Target, a DUF3718 domain-containing protein from Gammaproteobacteria: MKPLNLCFVILFFSLPIMANEFSQANKLSKTPGFDKIKLTYEKCVLTKGVRFAKVSTLSETIKFAPLACKRELLAIRKFFLHSAFKQAVIIELVDSIRAGVEIDLINTVYKERLKYVK

Starting nanobody, numbered sequentially like the target: QVQLVESGGGLVQAGGSLRLSCAASGITSPIYAMGWYRQAPGKERELVAGIFWKSGSTYYADSVKGRFTISRDNAKNTVYLQMNSLKPEDTAVYYCAAGGLGRSNNDYWGQGTQVTVSS

All structures and binding outcomes here are computed predictions, untested by experiment.

## Trial 1

Q: The binder's I51 grazes target F22, its F52 packs against target E21, F22, A25 and V89, and its G102 backbone hydrogen-bonds to target K38. Is I51F with F52N and G102N a predicted downgrade from the parent, the best design so far?

A: Yes, a large one, and it is discarded. No reliable pose emerges. Losing the F52 ring probably hurts, though no substitution is isolated.

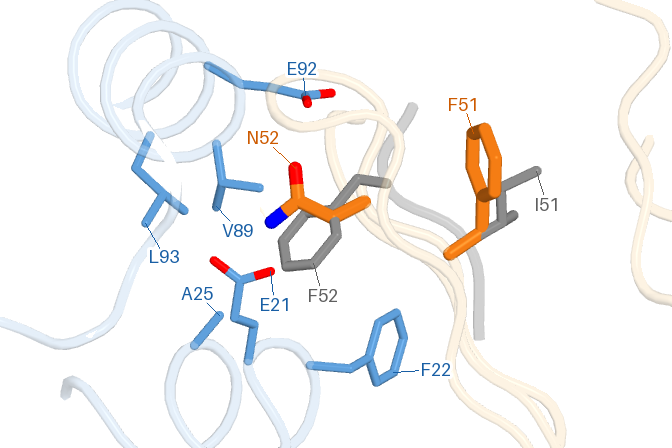
F52N and I51F, laid onto the parent's pose near target E21, F22, A25 and V89, with old side chains gray, new ones orange and target residues blue. Here and below, any dashes link polar atoms that lie close in one sampled model; the description keeps to bonds found in a majority of the models.

## Trial 2

Q: Binder I31, in CDR1, has no stable contact with the target. How would predicted binding shift with I31V?

A: It would likely weaken, so I31 stays. The variant cannot be placed confidently. Contacts do not explain this, though the larger side chain may support the loop.

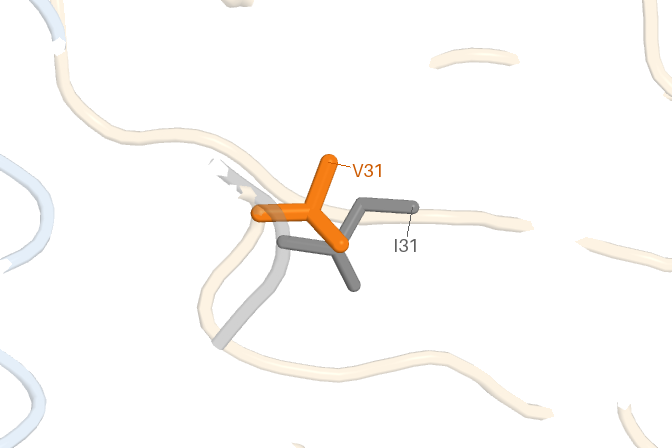
I31V, with no target residue close enough to draw.

## Trial 3

Q: Binder Y32 packs against target A25 and L93 and hydrogen-bonds to N26 and the A25 backbone. Binder F52 lies against target F22 and its neighbors, and binder N105 against target S29. Would Y32A, F52N and N105G bind less or more avidly?

A: Far less avidly, by prediction, and the parent stands. The binding position becomes uncertain, plausibly because two aromatic anchors disappear together.

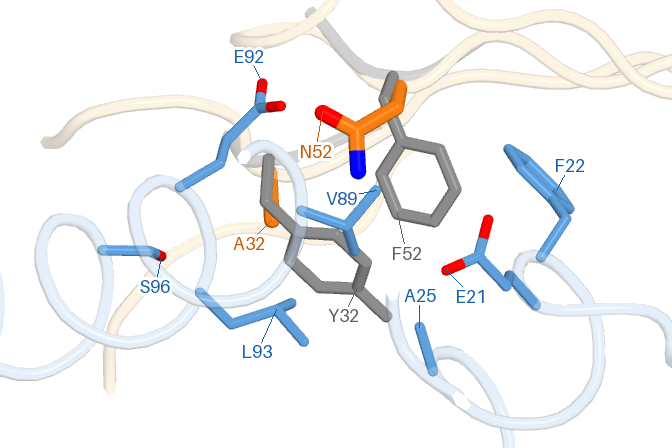
F52N and Y32A, laid onto the parent's pose near target F22, A25, V89 and L93.

## Trial 4

Q: Binder A33 rests on target F22, binder M34 brushes it, and the binder's W53 backbone hydrogen-bonds to target E92. Is the A33I, M34W, W53E variant predicted to be the better binder?

A: No, it is predicted much worse and is dropped. No trustworthy pose results. Added bulk could crowd the pocket for target F22 or disturb the nanobody's core, and glutamate could repel target E92.

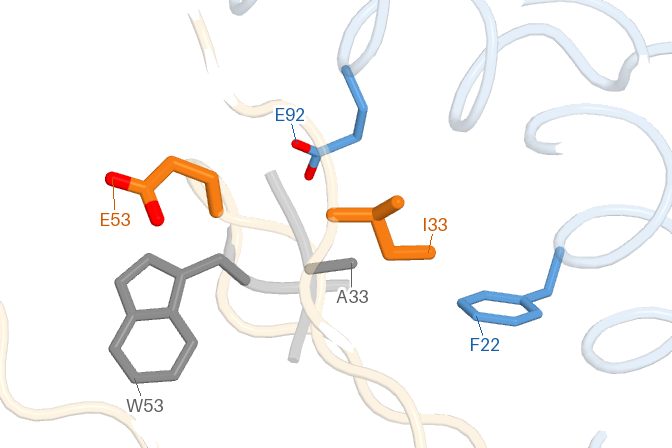
A33I and W53E beside target F22 and E92.

## Trial 5

Q: Binder D107, in CDR3, only skims target N26. Does D107Q strengthen or weaken the modelled complex?

A: It weakens it, so D107 remains. The variant has no dependable pose, which such a marginal contact does not explain.

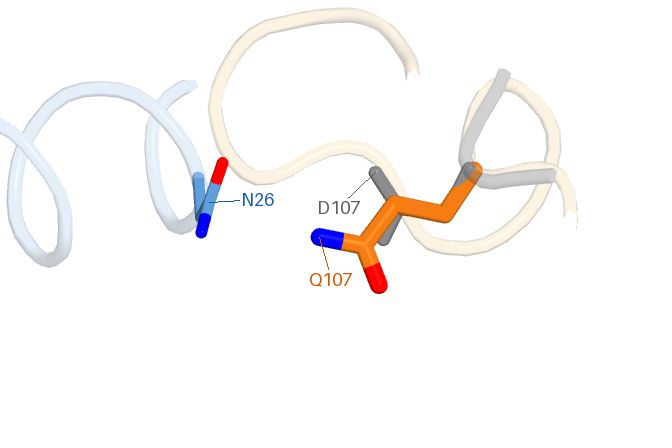
D107Q, laid onto the parent's pose near target N26.

## Trial 6

Q: Binder P30 packs against target A99, with a backbone hydrogen bond to target S96, while binder G99 makes no lasting contact. Would P30I and G99H tighten or loosen the predicted grip?

A: They tighten it greatly, giving a new parent. I30 keeps proline's contacts, while H99 packs against target F22 and hydrogen-bonds to N26. Binder Y32 gains target S96, and binder Y59 leaves F22. Histidine plausibly fills a gap with a ring suited to both aromatic and polar neighbors, though I30 may also contribute.

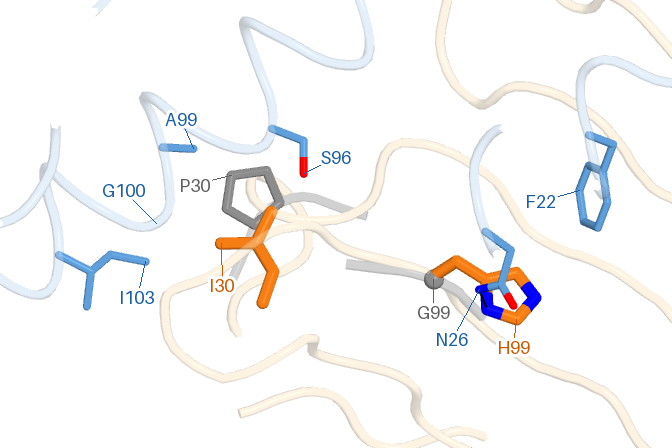
P30I and G99H with target F22, N26, S96 and A99.

## Trial 7

Q: Binder I27 packs against target I103, binder I51 grazes target F22, and binder R103 lies against target E42 and salt-bridges to D104. Should I27F with I51L and R103P count as a predicted downgrade?

A: No, it is essentially a lateral move and is not kept. F27 and L51 repeat the old contacts. P103 loses the salt bridge but packs against target E42, G100, V101 and D104, which may compensate. Binder Y59 regains target F22, while binder L101 loses target F34.

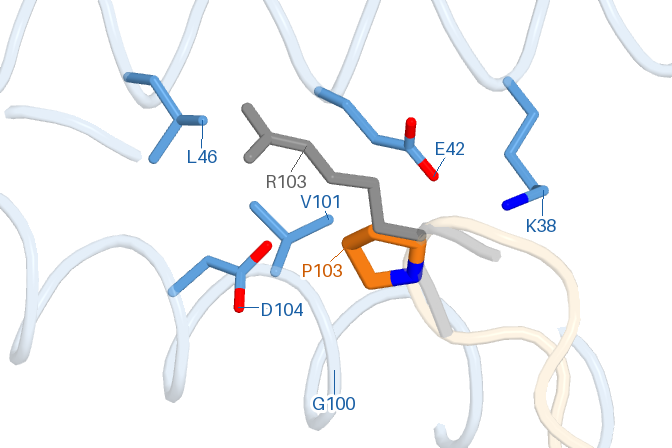
R103P near target E42, G100, V101 and D104.

## Trial 8

Q: Binder H99 engages target F22 and N26, whereas binder N106 has no regular partner. What would H99G with N106S do to predicted binding?

A: It would likely weaken it, and the parent is retained. Neither new residue holds a target contact. This supports a role for histidine's side chain, although N106S clouds the comparison.

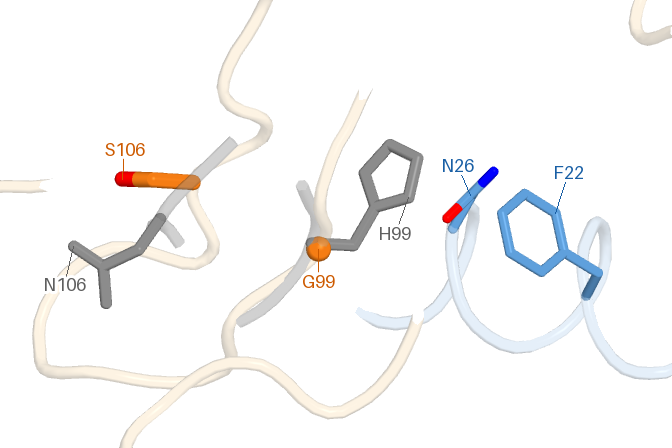
H99G and N106S, shown with target F22 and N26.

## Trial 9

Q: The binder's W53 backbone bonds to target E92, and its H99 packs against target F22 and hydrogen-bonds to N26. With W53R and H99Y, is binding expected to be less or more avid?

A: About equally avid, so the parent is unchanged. R53 only brushes target E92, and Y99 packs against F22 and N26 without the hydrogen bond. Both substitutions could be neutral, or their effects could cancel.

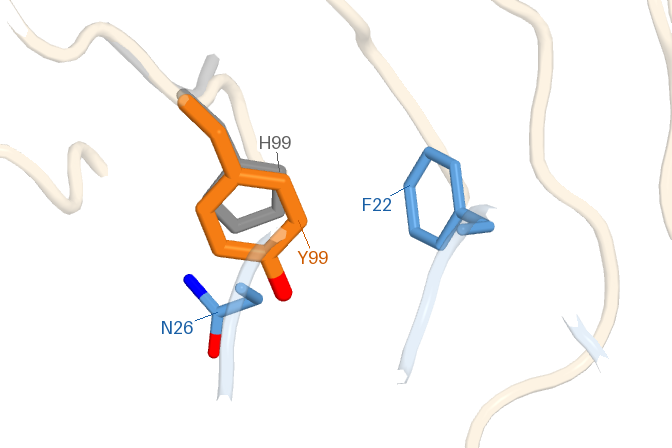
H99Y beside target F22 and N26.

## Trial 10

Q: Binder G35 makes only glancing contact with target F22. Is G35L predicted to make a better binder?

A: No, it is predicted worse, and glycine stays. L35 packs against target F22, as does binder Y59, but binder L47 and H99 lose that ring and binder L101 loses target F34. Leucine seems to crowd a working pocket, so a new contact need not be a net gain.

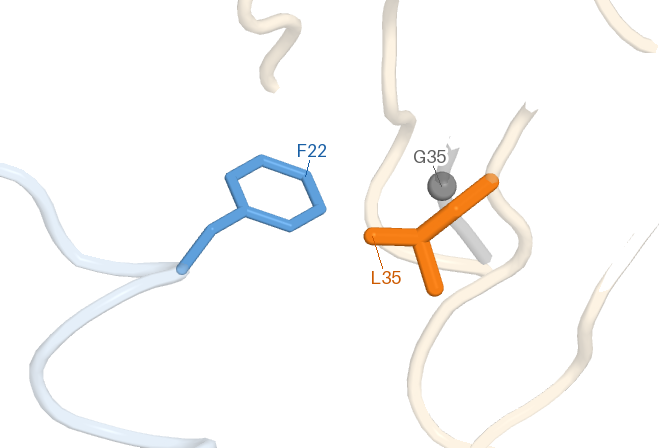
G35L next to target F22.

## Trial 11

Q: Binder S29 skims target A99, and binder R103 salt-bridges to target D104. Binder L101 packs against target S29, F34, L93 and I97, with a backbone bond to S96. Do S29G, L101G and R103L strengthen or weaken the predicted complex?

A: They weaken it greatly and are rejected. G29 loses contact, G101 merely grazes target S96, and L103 packs against target E42, V101 and D104. Binder I30 trades its hydrogen bond to target S96 for packing. Since R103P was tolerated in another combination, emptying the hydrophobic patch under L101 is the likeliest cause.

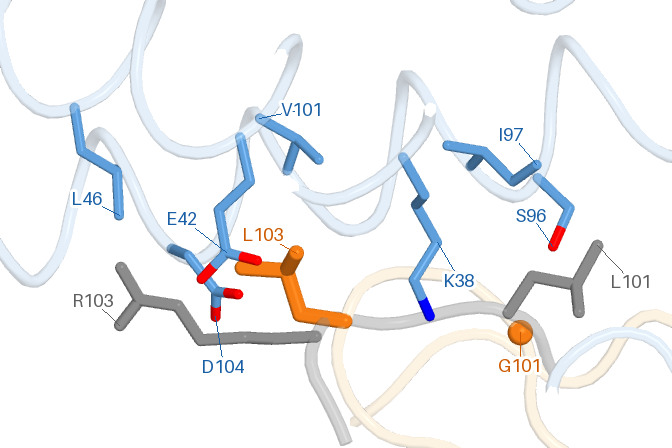
R103L and L101G near target E42, S96, I97, V101 and D104.

## Trial 12

Q: Binder W53 and K54, in CDR2, both make backbone hydrogen bonds to target E92. K54 also packs against it and salt-bridges to target D95. Would W53F and K54S tighten or loosen the modelled hold?

A: They loosen it and are set aside. The backbone bonds survive, but lysine's packing and salt bridge vanish, as does binder G102's bond to target K38. Removing positive charge from this acidic patch is a plausible cause, though W53F may contribute.

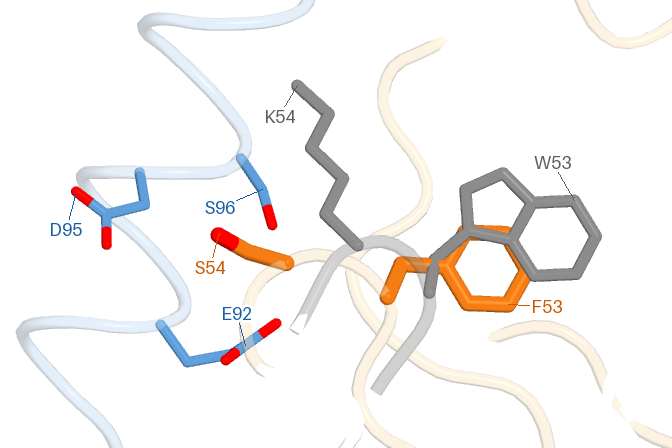
K54S and W53F near target E92, D95 and S96, with the old binder laid onto the new pose.

## Trial 13

Q: Binder S29 lightly touches target A99. Is S29T expected to be a downgrade?

A: No, it is a sideways step, and serine stays. Threonine makes the same faint contact, so its extra methyl group apparently finds little to pack against.

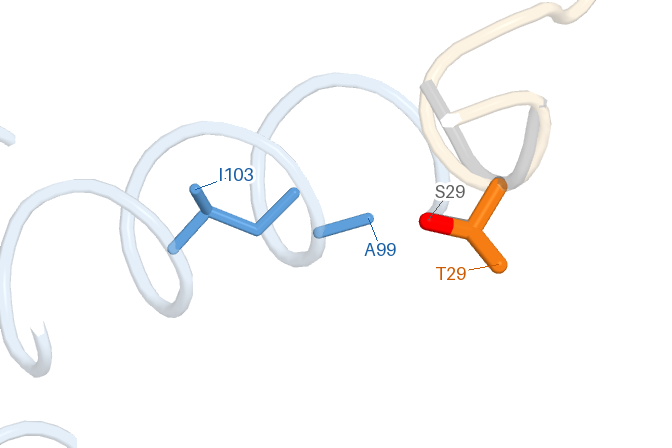
S29T near target A99 and I103.

## Trial 14

Q: Binder W53 holds target E92 through its backbone. How would predicted binding respond to W53R alone?

A: It would probably strengthen, and this becomes the parent. R53 makes the same backbone bond, so direct contacts do not explain the gain. Positive charge near target E92 and D95 may help. The result also suggests that H99Y offset this benefit in trial 9.

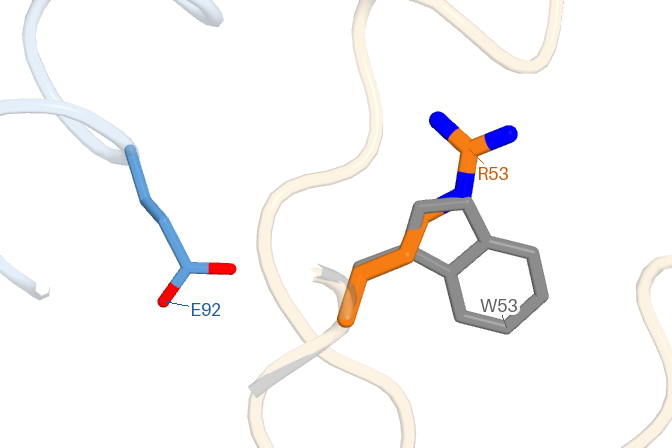
W53R beside target E92.

## Trial 15

Q: Binder S29 brushes target S96 and A99. Binder Y32 packs against target A25, E92, L93 and S96 and hydrogen-bonds to N26 and the A25 backbone. Would S29Q with Y32L bind less or more avidly?

A: Much less avidly, as modelled, so neither is kept. Q29 still skims target A99, but binder I30 loses it. L32 retains target E92, L93 and S96 while losing A25 and N26. Leucine lacks tyrosine's reach and hydroxyl, which probably explains much of the drop.

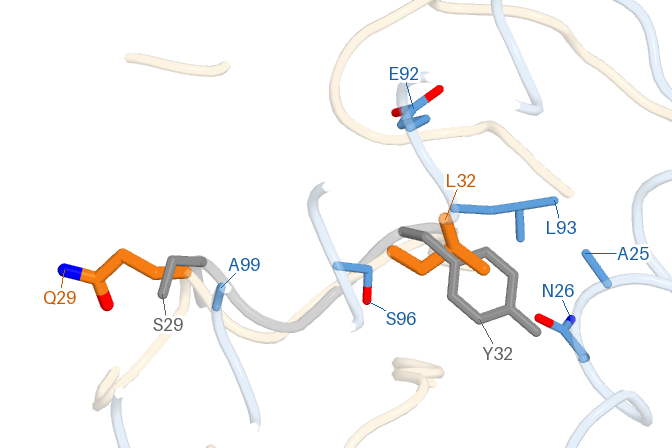
Y32L and S29Q with target A25, N26, E92, L93, S96 and A99.

## Trial 16

Q: Binder F52 packs against target E21, F22, A25, V89 and E92. Is the F52Y variant the better binder by prediction?

A: No, it is predicted worse, so phenylalanine remains. Y52 keeps target F22, V89 and E92 but loses E21 and A25. The added hydroxyl probably fits poorly in this snug, largely nonpolar spot.

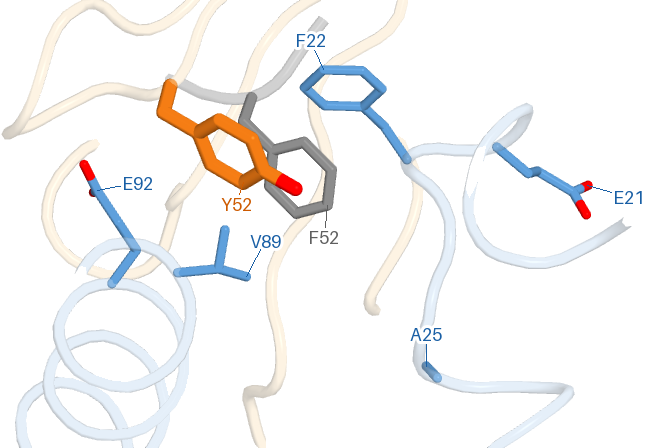
F52Y among target E21, F22, A25, V89 and E92.

## Trial 17

Q: Binder T28 and S57 have no consistent target contacts, and binder G100 grazes target S96. Do T28I, S57I and G100S strengthen or weaken the computed complex?

A: They strengthen it, and all three carry forward. I28 remains out of contact, I57 brushes target A88 and V89, and S100 still grazes target S96. Extra nonpolar coverage or a steadier CDR3 might help, but these faint contacts single out no substitution.

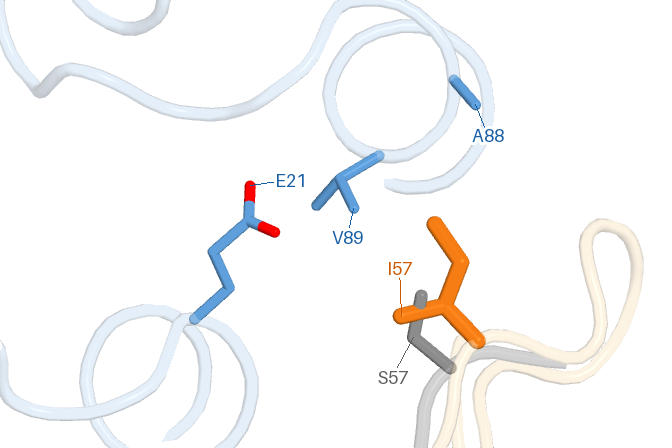
S57I near target E21, A88 and V89.

## Trial 18

Q: Binder I30 packs against target A99, with a backbone bond to target S96. Binder R103 rests on target G100 and salt-bridges to D104. Would I30L and R103Q tighten or loosen the predicted grip?

A: Neither, most likely, so the parent stays. L30 keeps its contacts and adds target I103. Q103 hydrogen-bonds to target D104 and, through backbone, to K38, while binder S100 gains a bond to target S96. These additions may balance the lost salt bridge.

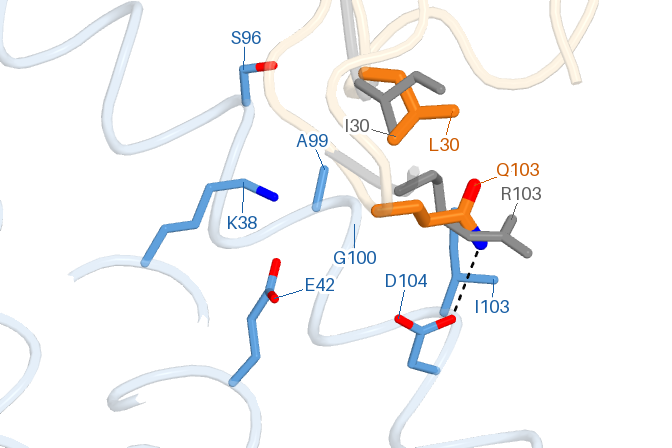
R103Q and I30L near target K38, S96, A99, I103 and D104.

## What the predictions favor

The best design comes from trial 17 and carries T28I, P30I, W53R, S57I, G99H and G100S. It is predicted to bind far better than the starting nanobody, with a confidently modelled interface.

Final sequence: QVQLVESGGGLVQAGGSLRLSCAASGIISIIYAMGWYRQAPGKERELVAGIFRKSGITYYADSVKGRFTISRDNAKNTVYLQMNSLKPEDTAVYYCAAHSLGRSNNDYWGQGTQVTVSS

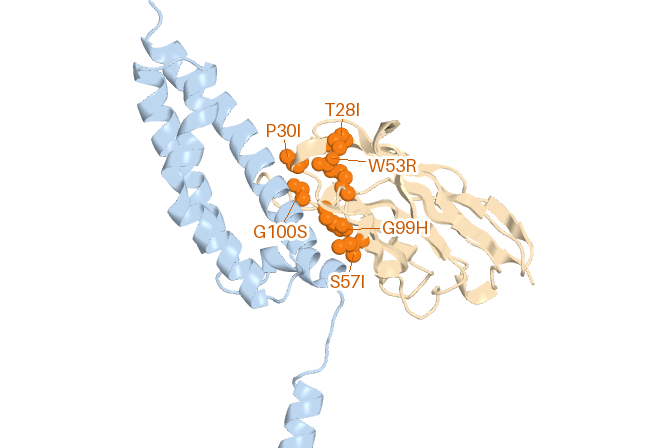
The final complex, with the target pale blue, the binder pale orange and side chains that differ from the start as orange spheres.

The predictions favor a close-fitting pocket around target F22, formed by binder A33, L47, F52, Y59 and H99. Position 52 does best with phenylalanine, position 99 appears to suit histidine, and glycine at 35 leaves room. Binder Y32 supplies a ring and hydroxyl for target A25, N26 and L93, while binder Y37 also hydrogen-bonds to N26.

The target's hydrophobic L28, F34, L93 and I97 appear to need a nonpolar side chain such as binder L101. Its acidic E92 and D95 favor basic residues at binder 53 and 54, with backbone hydrogen bonds from 53 to 55. Binder I27 and I30 cover target I103 and A99, and the salt bridge from binder R103 seems replaceable.

The models discourage bulk at binder 35, a hydroxyl at 52, and combinations that strip Y32, F52, K54 or L101. Even conservative changes with little target contact, such as I31V and D107Q, can weaken predicted binding.